# Minibinder variants against a putative bacterial pterin-4-alpha-carbinolamine dehydratase

Target sequence: MSDHSLSERKCLPCEGGTQPLGQDRIAELLPQIPGWQVDEEGKKIYRRYEFKGFYKTMAFINAMAWIANQEAHHPDFEAGYNFCLVHFTTHAIDGLSENDFICAAKVNALLDD

Starting binder sequence: SKIDKAELIKIMKTEYGMTDEEAQEIKNAPSAEAALKGLEKYIKKLLNYVLNLPNEDDEKMKIGLQIFIGMNKLARKIKEKYSQ

In silico complex, binder last:
Amino acid sequence: MSDHSLSERKCLPCEGGTQPLGQDRIAELLPQIPGWQVDEEGKKIYRRYEFKGFYKTMAFINAMAWIANQEAHHPDFEAGYNFCLVHFTTHAIDGLSENDFICAAKVNALLDD
Amino acid sequence: SKIDKAELIKIMKTEYGMTDEEAQEIKNAPSAEAALKGLEKYIKKLLNYVLNLPNEDDEKMKIGLQIFIGMNKLARKIKEKYSQ
């Protein structure tokens, strides 16, 4: 039962022809990834992280890269000296998939106490 | 410079708090999935440690970033070991 949290799920290959998540499913998943927002089109989720300097920003990016490689599902991100704005979307379906939410939950878990 | 697996594990134990039990759990895991879950727990621990280092500890922060890179290489080797 408790093993069904998003952060414990594994991303699955997203085949062409798979439908993007609808608004109802997004509304169900979004509360499970606090701090993330959905864009106006419902096609991307994003979260901004802030850090005390570029070295620590890069440490976060490298930890996130580990997750992305294990899940075979990679974010787009923008980073500067003290921030990283992370986006997840599923390009193959031009929208959101379960994988986007799974990966967002795993990124949240990097920083949870 | 290049870090081999044994040296990486030594640095993780001595500088970044990986216990002998954590290392053995990864080395002795019954599957790639179990080994990678063990490594995932350590990735979080390492990130938290680096984020709490004083900014003037440049050398420890640089070694921490090298350890993250080494973790990705270790994950690849784990997958190769169990792919037979």

All structures and binding outcomes here are computed predictions, not measurements.

## Trial 1: Glu40Phe

The complex with the binder bearing Glu40Phe is predicted to be tighter than with the starting design. On binder helix 3, Glu40 rests against only the target's Trp66, while phenylalanine also reaches Ile67, Ala109 and Leu110. Covering this nonpolar patch probably outweighs the loss of a hydrogen bond from binder Asn55 to the target's Lys52 backbone. The edit is kept.

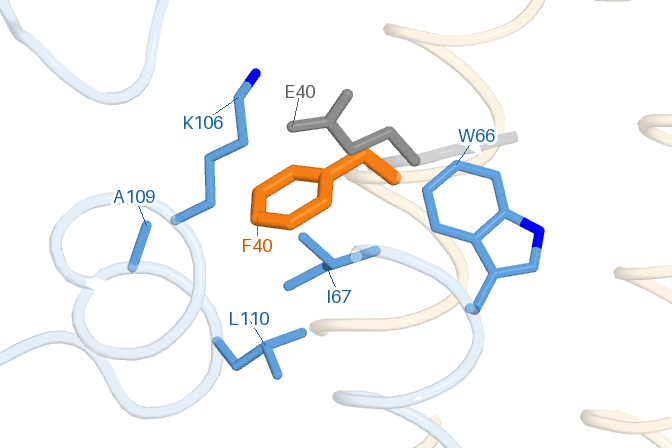
Glu40Phe, with the old side chain in gray, the new one in orange, and target Trp66, Ile67, Lys106, Ala109 and Leu110 in blue. Each close-up shows one of several predicted models, with close polar atoms joined by dashes; the text follows the consensus of the predictions, so the two can differ.

## Trial 2: Leu36Asn

Predicted binding deteriorates after Leu36Asn, compared with the best design so far. Binder Leu36 only grazes target Trp66 and Gln70. Asparagine sits against both and hydrogen-bonds to Gln70, but binder Lys79 loses its own bond to that residue, apparently a poor exchange. Leu36 stays.

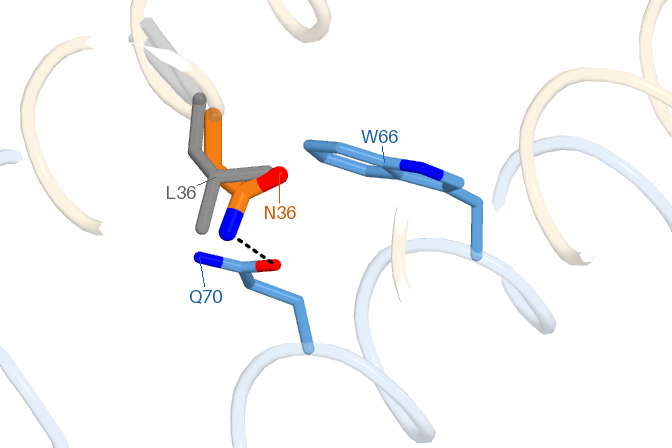
Leu36Asn beside target Trp66 and Gln70.

## Trial 3: Ile43Tyr

The interface after Ile43Tyr is expected to be far less stable. Ile43, on binder helix 3, nestles against target Ala63 and Trp66. The variant cannot be placed reliably on the target, so its contacts are unknown, but tyrosine may be too bulky for this space. The edit is dropped.

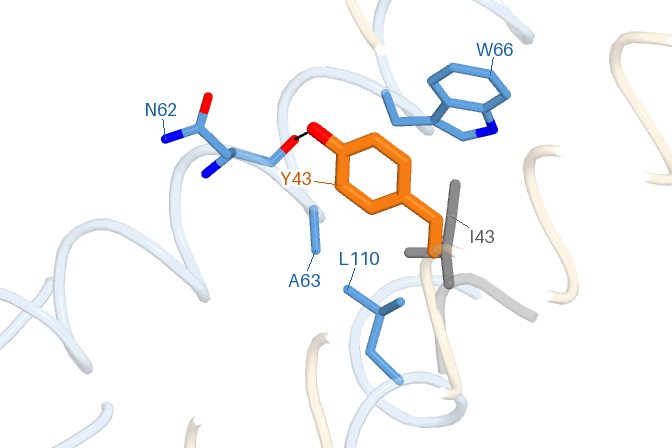
Ile43Tyr with target Asn62, Ala63, Trp66 and Leu110.

## Trial 4: Met71Phe/Lys79Asn

With Met71Phe/Lys79Asn, the modelled complex is much looser than with the best design so far. Binder helix 4 loses a backbone hydrogen bond from Met71 to target Trp66 and a hydrogen bond from Lys79 to target Gln70, and the replacements only brush those partners. Binder Leu36 gains contact with Gln70, seemingly without compensating. Either edit could be responsible, and neither is kept.

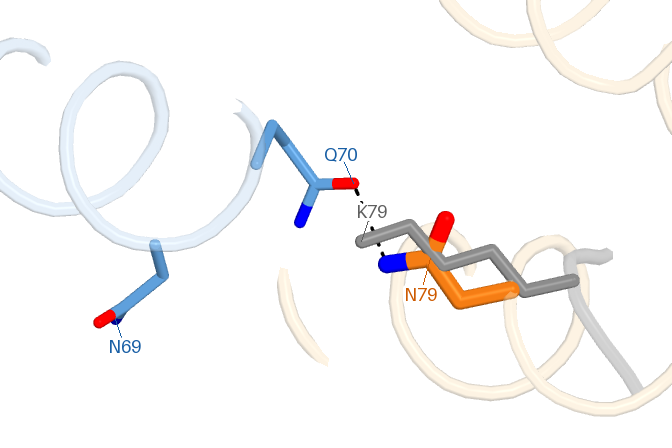
Lys79Asn near target Asn69 and Gln70.

## Trial 5: Asp58Glu

Computed binding improves after Asp58Glu. On binder helix 4, both acids lie against target Tyr55, while in the preceding loop binder Asn55 regains its hydrogen bond to the target's Lys52 backbone. The extra methylene may let this end of the binder settle more comfortably. The edit is carried forward.

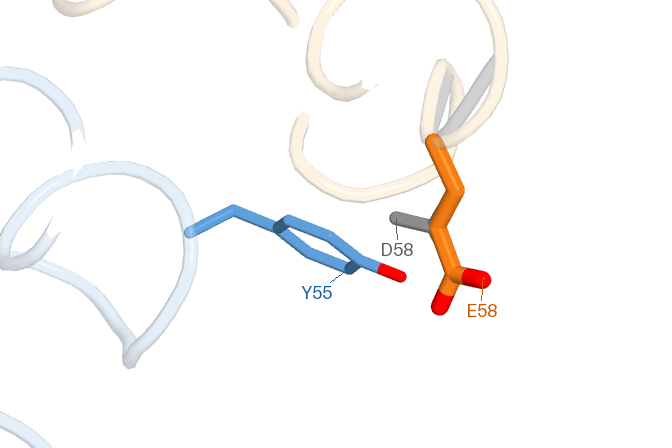
Asp58Glu beside target Tyr55.

## Trial 6: Leu39Phe/Asn72His

The interface after Leu39Phe/Asn72His is predicted to be much less stable. Binder position 39 leans on target Trp66 before and after. At binder position 72, histidine keeps contact with Trp66 and adds target Ala65, but trades the hydrogen bond to target Asn69 for one to the Asn62 backbone. Two new rings may crowd Trp66, though their effects cannot be separated. Both edits are dropped.

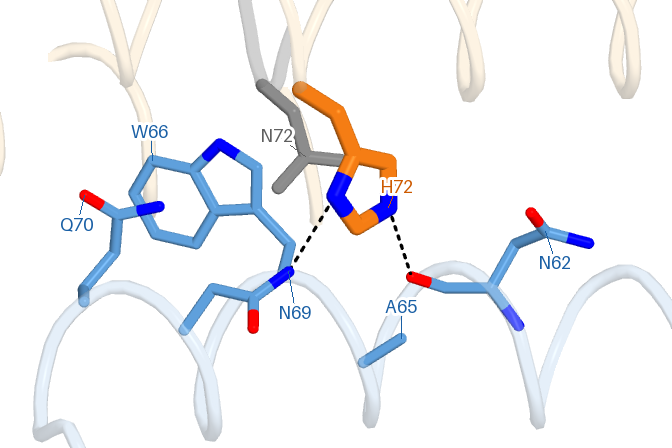
Asn72His with target Asn62, Ala65, Trp66, Asn69 and Gln70.

## Trial 7: Phe68Leu/Ala75Ser

The binder bearing Phe68Leu/Ala75Ser is expected to form a tighter complex. On binder helix 4, Leu68 keeps phenylalanine's contact with target Ala59 but gives up Asn62 and Ala63. Binder Ser75 hydrogen-bonds to target Trp66, which alanine simply rests against.

Elsewhere, binder Asn48 gains a hydrogen bond to the target's Leu110 backbone, binder Ile69 meets target Asn62, and binder Met71 swaps its backbone bond to Trp66 for packing. This suggests that the helices reseat, although neither edit can be credited alone. Both are kept.

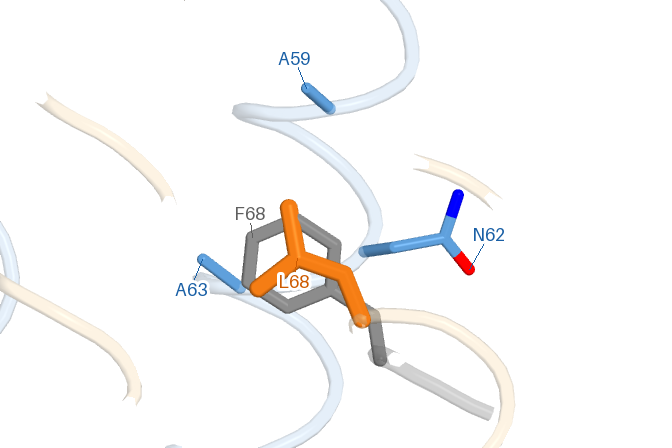
Phe68Leu with target Ala59, Asn62 and Ala63.

## Trial 8: Glu58Trp

Predicted binding weakens after Glu58Trp. Tryptophan lies against target Tyr55 as glutamate does, and binder Leu65 gains contact with target Asn62, so the contacts do not explain the decline. Glu58 stays.

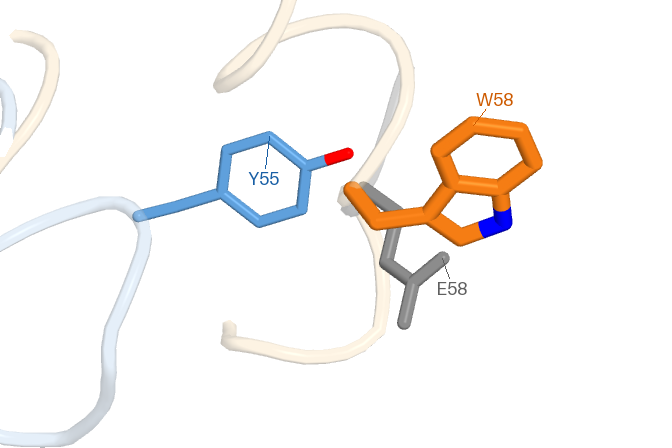
Glu58Trp beside target Tyr55.

## Trial 9: Lys79Gly

The modelled interface after Lys79Gly is less stable. Lysine's hydrogen bond to target Gln70 disappears, and glycine makes no lasting contact. Binder Leu36 settles against Gln70, but binder Met71 leaves target Trp66. The lost bond probably matters, and flexible glycine may also weaken helix 4. The edit is dropped.

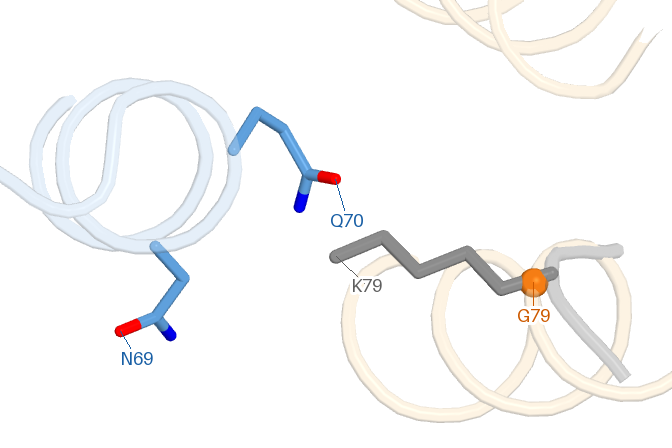
Lys79Gly near target Asn69 and Gln70.

## Trial 10: Lys27Ala

With Lys27Ala, the complex is predicted to be tighter than with the best design so far. Neither residue at this position on binder helix 2 consistently touches the target, so contacts offer no explanation. Alanine's preference for helices might steady the fold. The edit is carried forward.

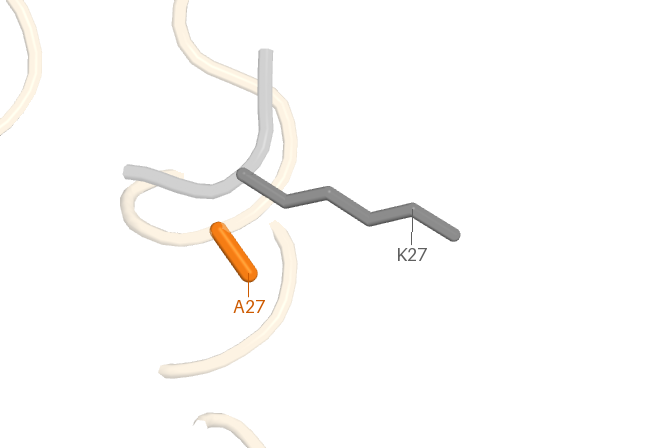
Lys27Ala, with no target residue close enough to be drawn.

## Trial 11: Glu58Leu

Computed binding deteriorates sharply after Glu58Leu. In the best design so far, Glu58 both touches and hydrogen-bonds to target Tyr55, whereas leucine can only touch it. Binder Asn48 and Asn55 also lose their bonds to the target backbone, and binder Met61 leaves target Lys56. New contacts from binder Gly64 and Ile67 around target Asn62 suggest a shift to a less favorable position. Glu58 stays.

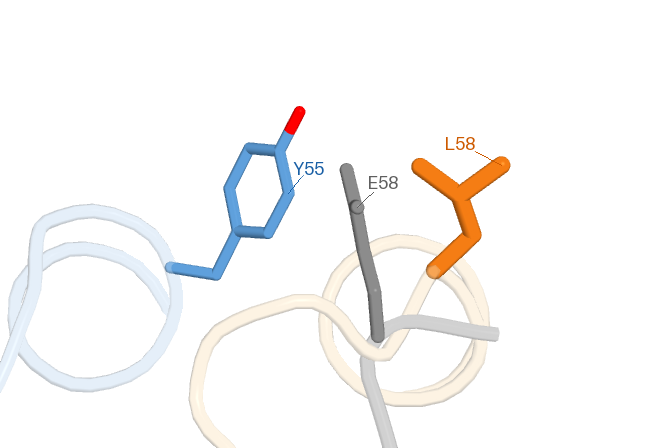
Glu58Leu beside target Tyr55.

## Trial 12: Leu36Ala/Leu47Ile

The interface after Leu36Ala/Leu47Ile is expected to be about as stable as before. Binder position 36 skims target Trp66 and Gln70 either way. On binder helix 3, Ile47 keeps leucine's contact with target Ala59 but loses Phe60, Leu110 and Leu111. The contacts do not show why this costs so little. Neither edit is kept.

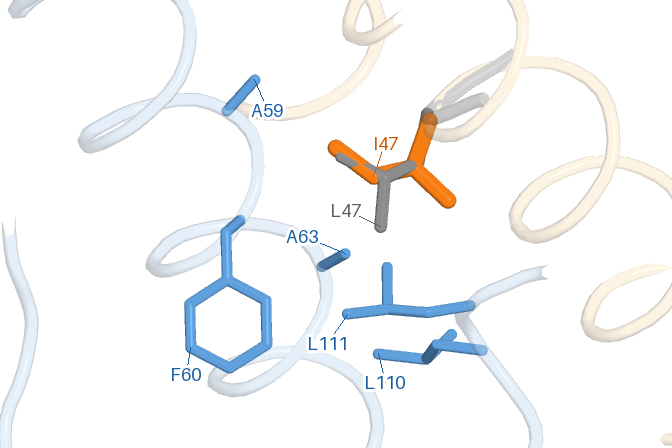
Leu47Ile with target Ala59, Phe60, Ala63, Leu110 and Leu111.

## Trial 13: Asn72Asp

The complex with the binder bearing Asn72Asp is predicted to be about as tight as before. Both side chains touch and hydrogen-bond to target Asn69, probably because they share a shape and can each accept a hydrogen bond. Asn72 stays.

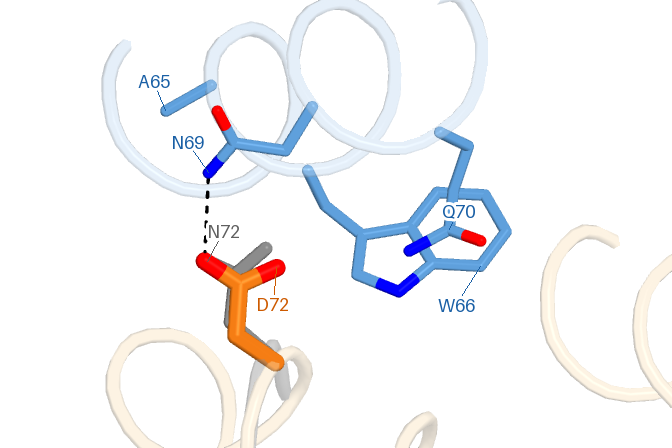
Asn72Asp with target Ala65, Trp66, Asn69 and Gln70.

## Trial 14: Lys44Arg

Modelled binding remains comparable after Lys44Arg. On binder helix 3, arginine preserves the hydrogen bond to the target's Ala109 backbone, the contact with Leu110 and the salt bridge with Asp112, losing only the packing against Ala109. Either long, positive side chain seems to serve. Lys44 stays.

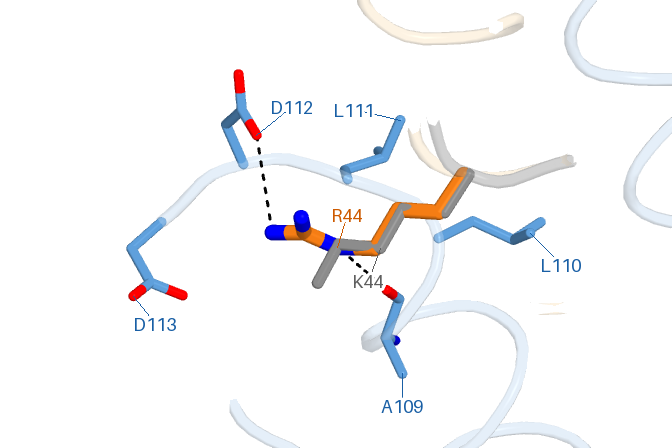
Lys44Arg with target Ala109, Leu110, Leu111, Asp112 and Asp113.

## Trial 15: Asn55Ser

After Asn55Ser, the predicted stability of the interface is about the same. Asn55, in a binder loop, hydrogen-bonds to target Lys56 and the Lys52 backbone, while serine holds no lasting contact. These bonds may be worth little because water can replace them. The edit is not kept.

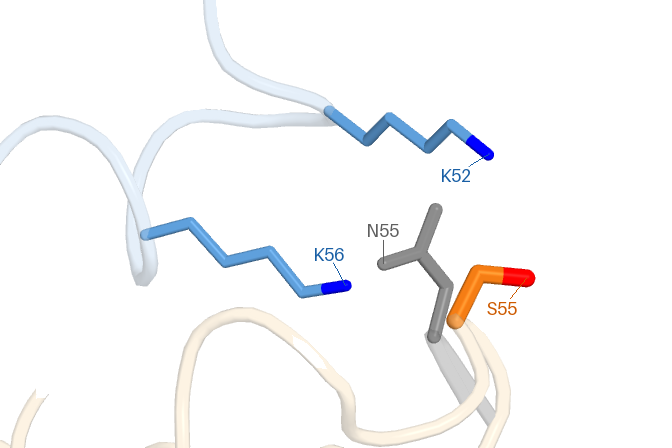
Asn55Ser near target Lys52 and Lys56.

## Trial 16: Leu39Ala

With Leu39Ala, the computed complex is about as tight as with the best design so far. Alanine still reaches target Trp66 from binder helix 3, and binder Asn72 gains contact with the same residue, so leucine's bulk appears dispensable. Leu39 stays.

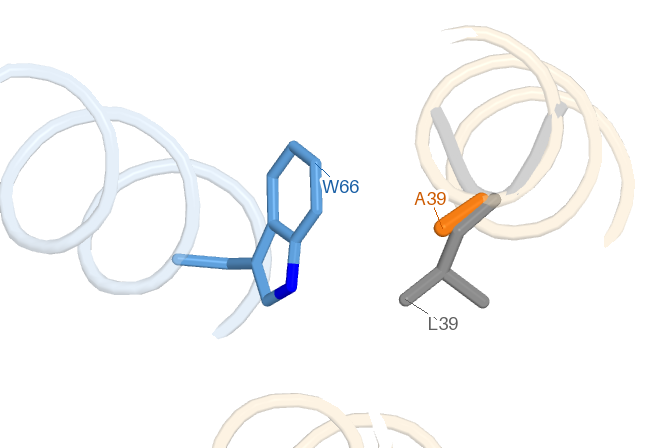
Leu39Ala beside target Trp66.

## Trial 17: Val50Trp

Predicted binding deteriorates after Val50Trp. On binder helix 3, valine lightly touches target Lys56 and Ala59, while tryptophan only grazes Lys56. The large ring apparently finds nowhere to bury itself. The edit is dropped.

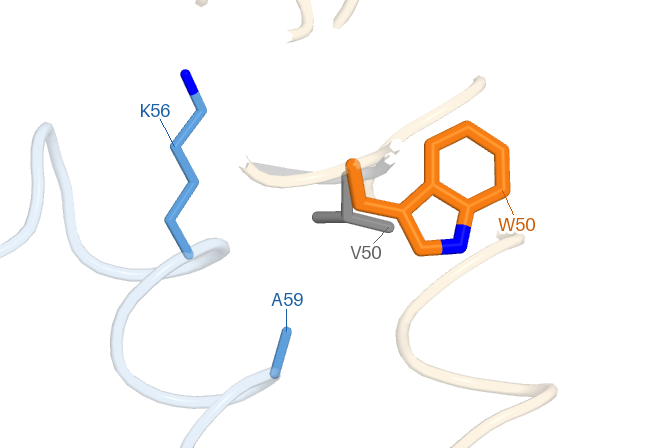
Val50Trp near target Lys56 and Ala59.

## The best design overall

The best design is that of trial 10, carrying Lys27Ala/Glu40Phe/Asp58Glu/Phe68Leu/Ala75Ser. It is predicted to bind far better than the starting design, and its interface is modelled with confidence.

Final binder sequence: SKIDKAELIKIMKTEYGMTDEEAQEIANAPSAEAALKGLFKYIKKLLNYVLNLPNEDEEKMKIGLQILIGMNKLSRKIKEKYSQ

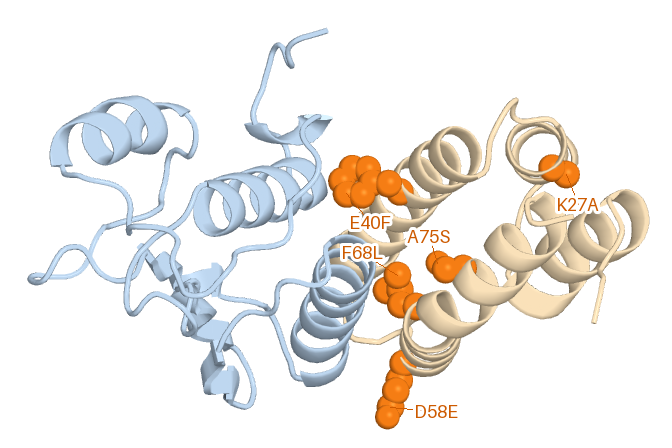
The whole final complex, with the target in pale blue, the binder in pale orange and side chains that differ from the start as orange spheres.

## What this target wants from a binder

The predictions favor a nonpolar face on binder helices 3 and 4. Binder Leu39, Phe40, Ile43 and Met71 surround target Trp66, while binder Leu47, Leu65 and Leu68 cover target Ala59. Position 40 favors an aromatic ring over an acid, reaching across to target Leu110, whereas position 43 favors compact isoleucine over tyrosine. Leucine at 68 and a small hydrogen-bonding serine at 75 are favored as a pair.

Around this core, the models favor polar binder residues: glutamate at 58 against target Tyr55, lysine at 79 for target Gln70, lysine or arginine at 44 for target Asp112, and asparagine or aspartate at 72 for target Asn69. Away from the interface, alanine is preferred to lysine at 27. Smaller side chains are tolerated at 39 and 55.

The predictions argue against hydrophobic replacements at binder position 58, glycine at 79, asparagine at 36 and large rings at 43 or 50. They also disfavor the pairs Met71Phe/Lys79Asn and Leu39Phe/Asn72His. Of the variants that add a ring, only Glu40Phe, which visibly extends the nonpolar contact, improves predicted binding.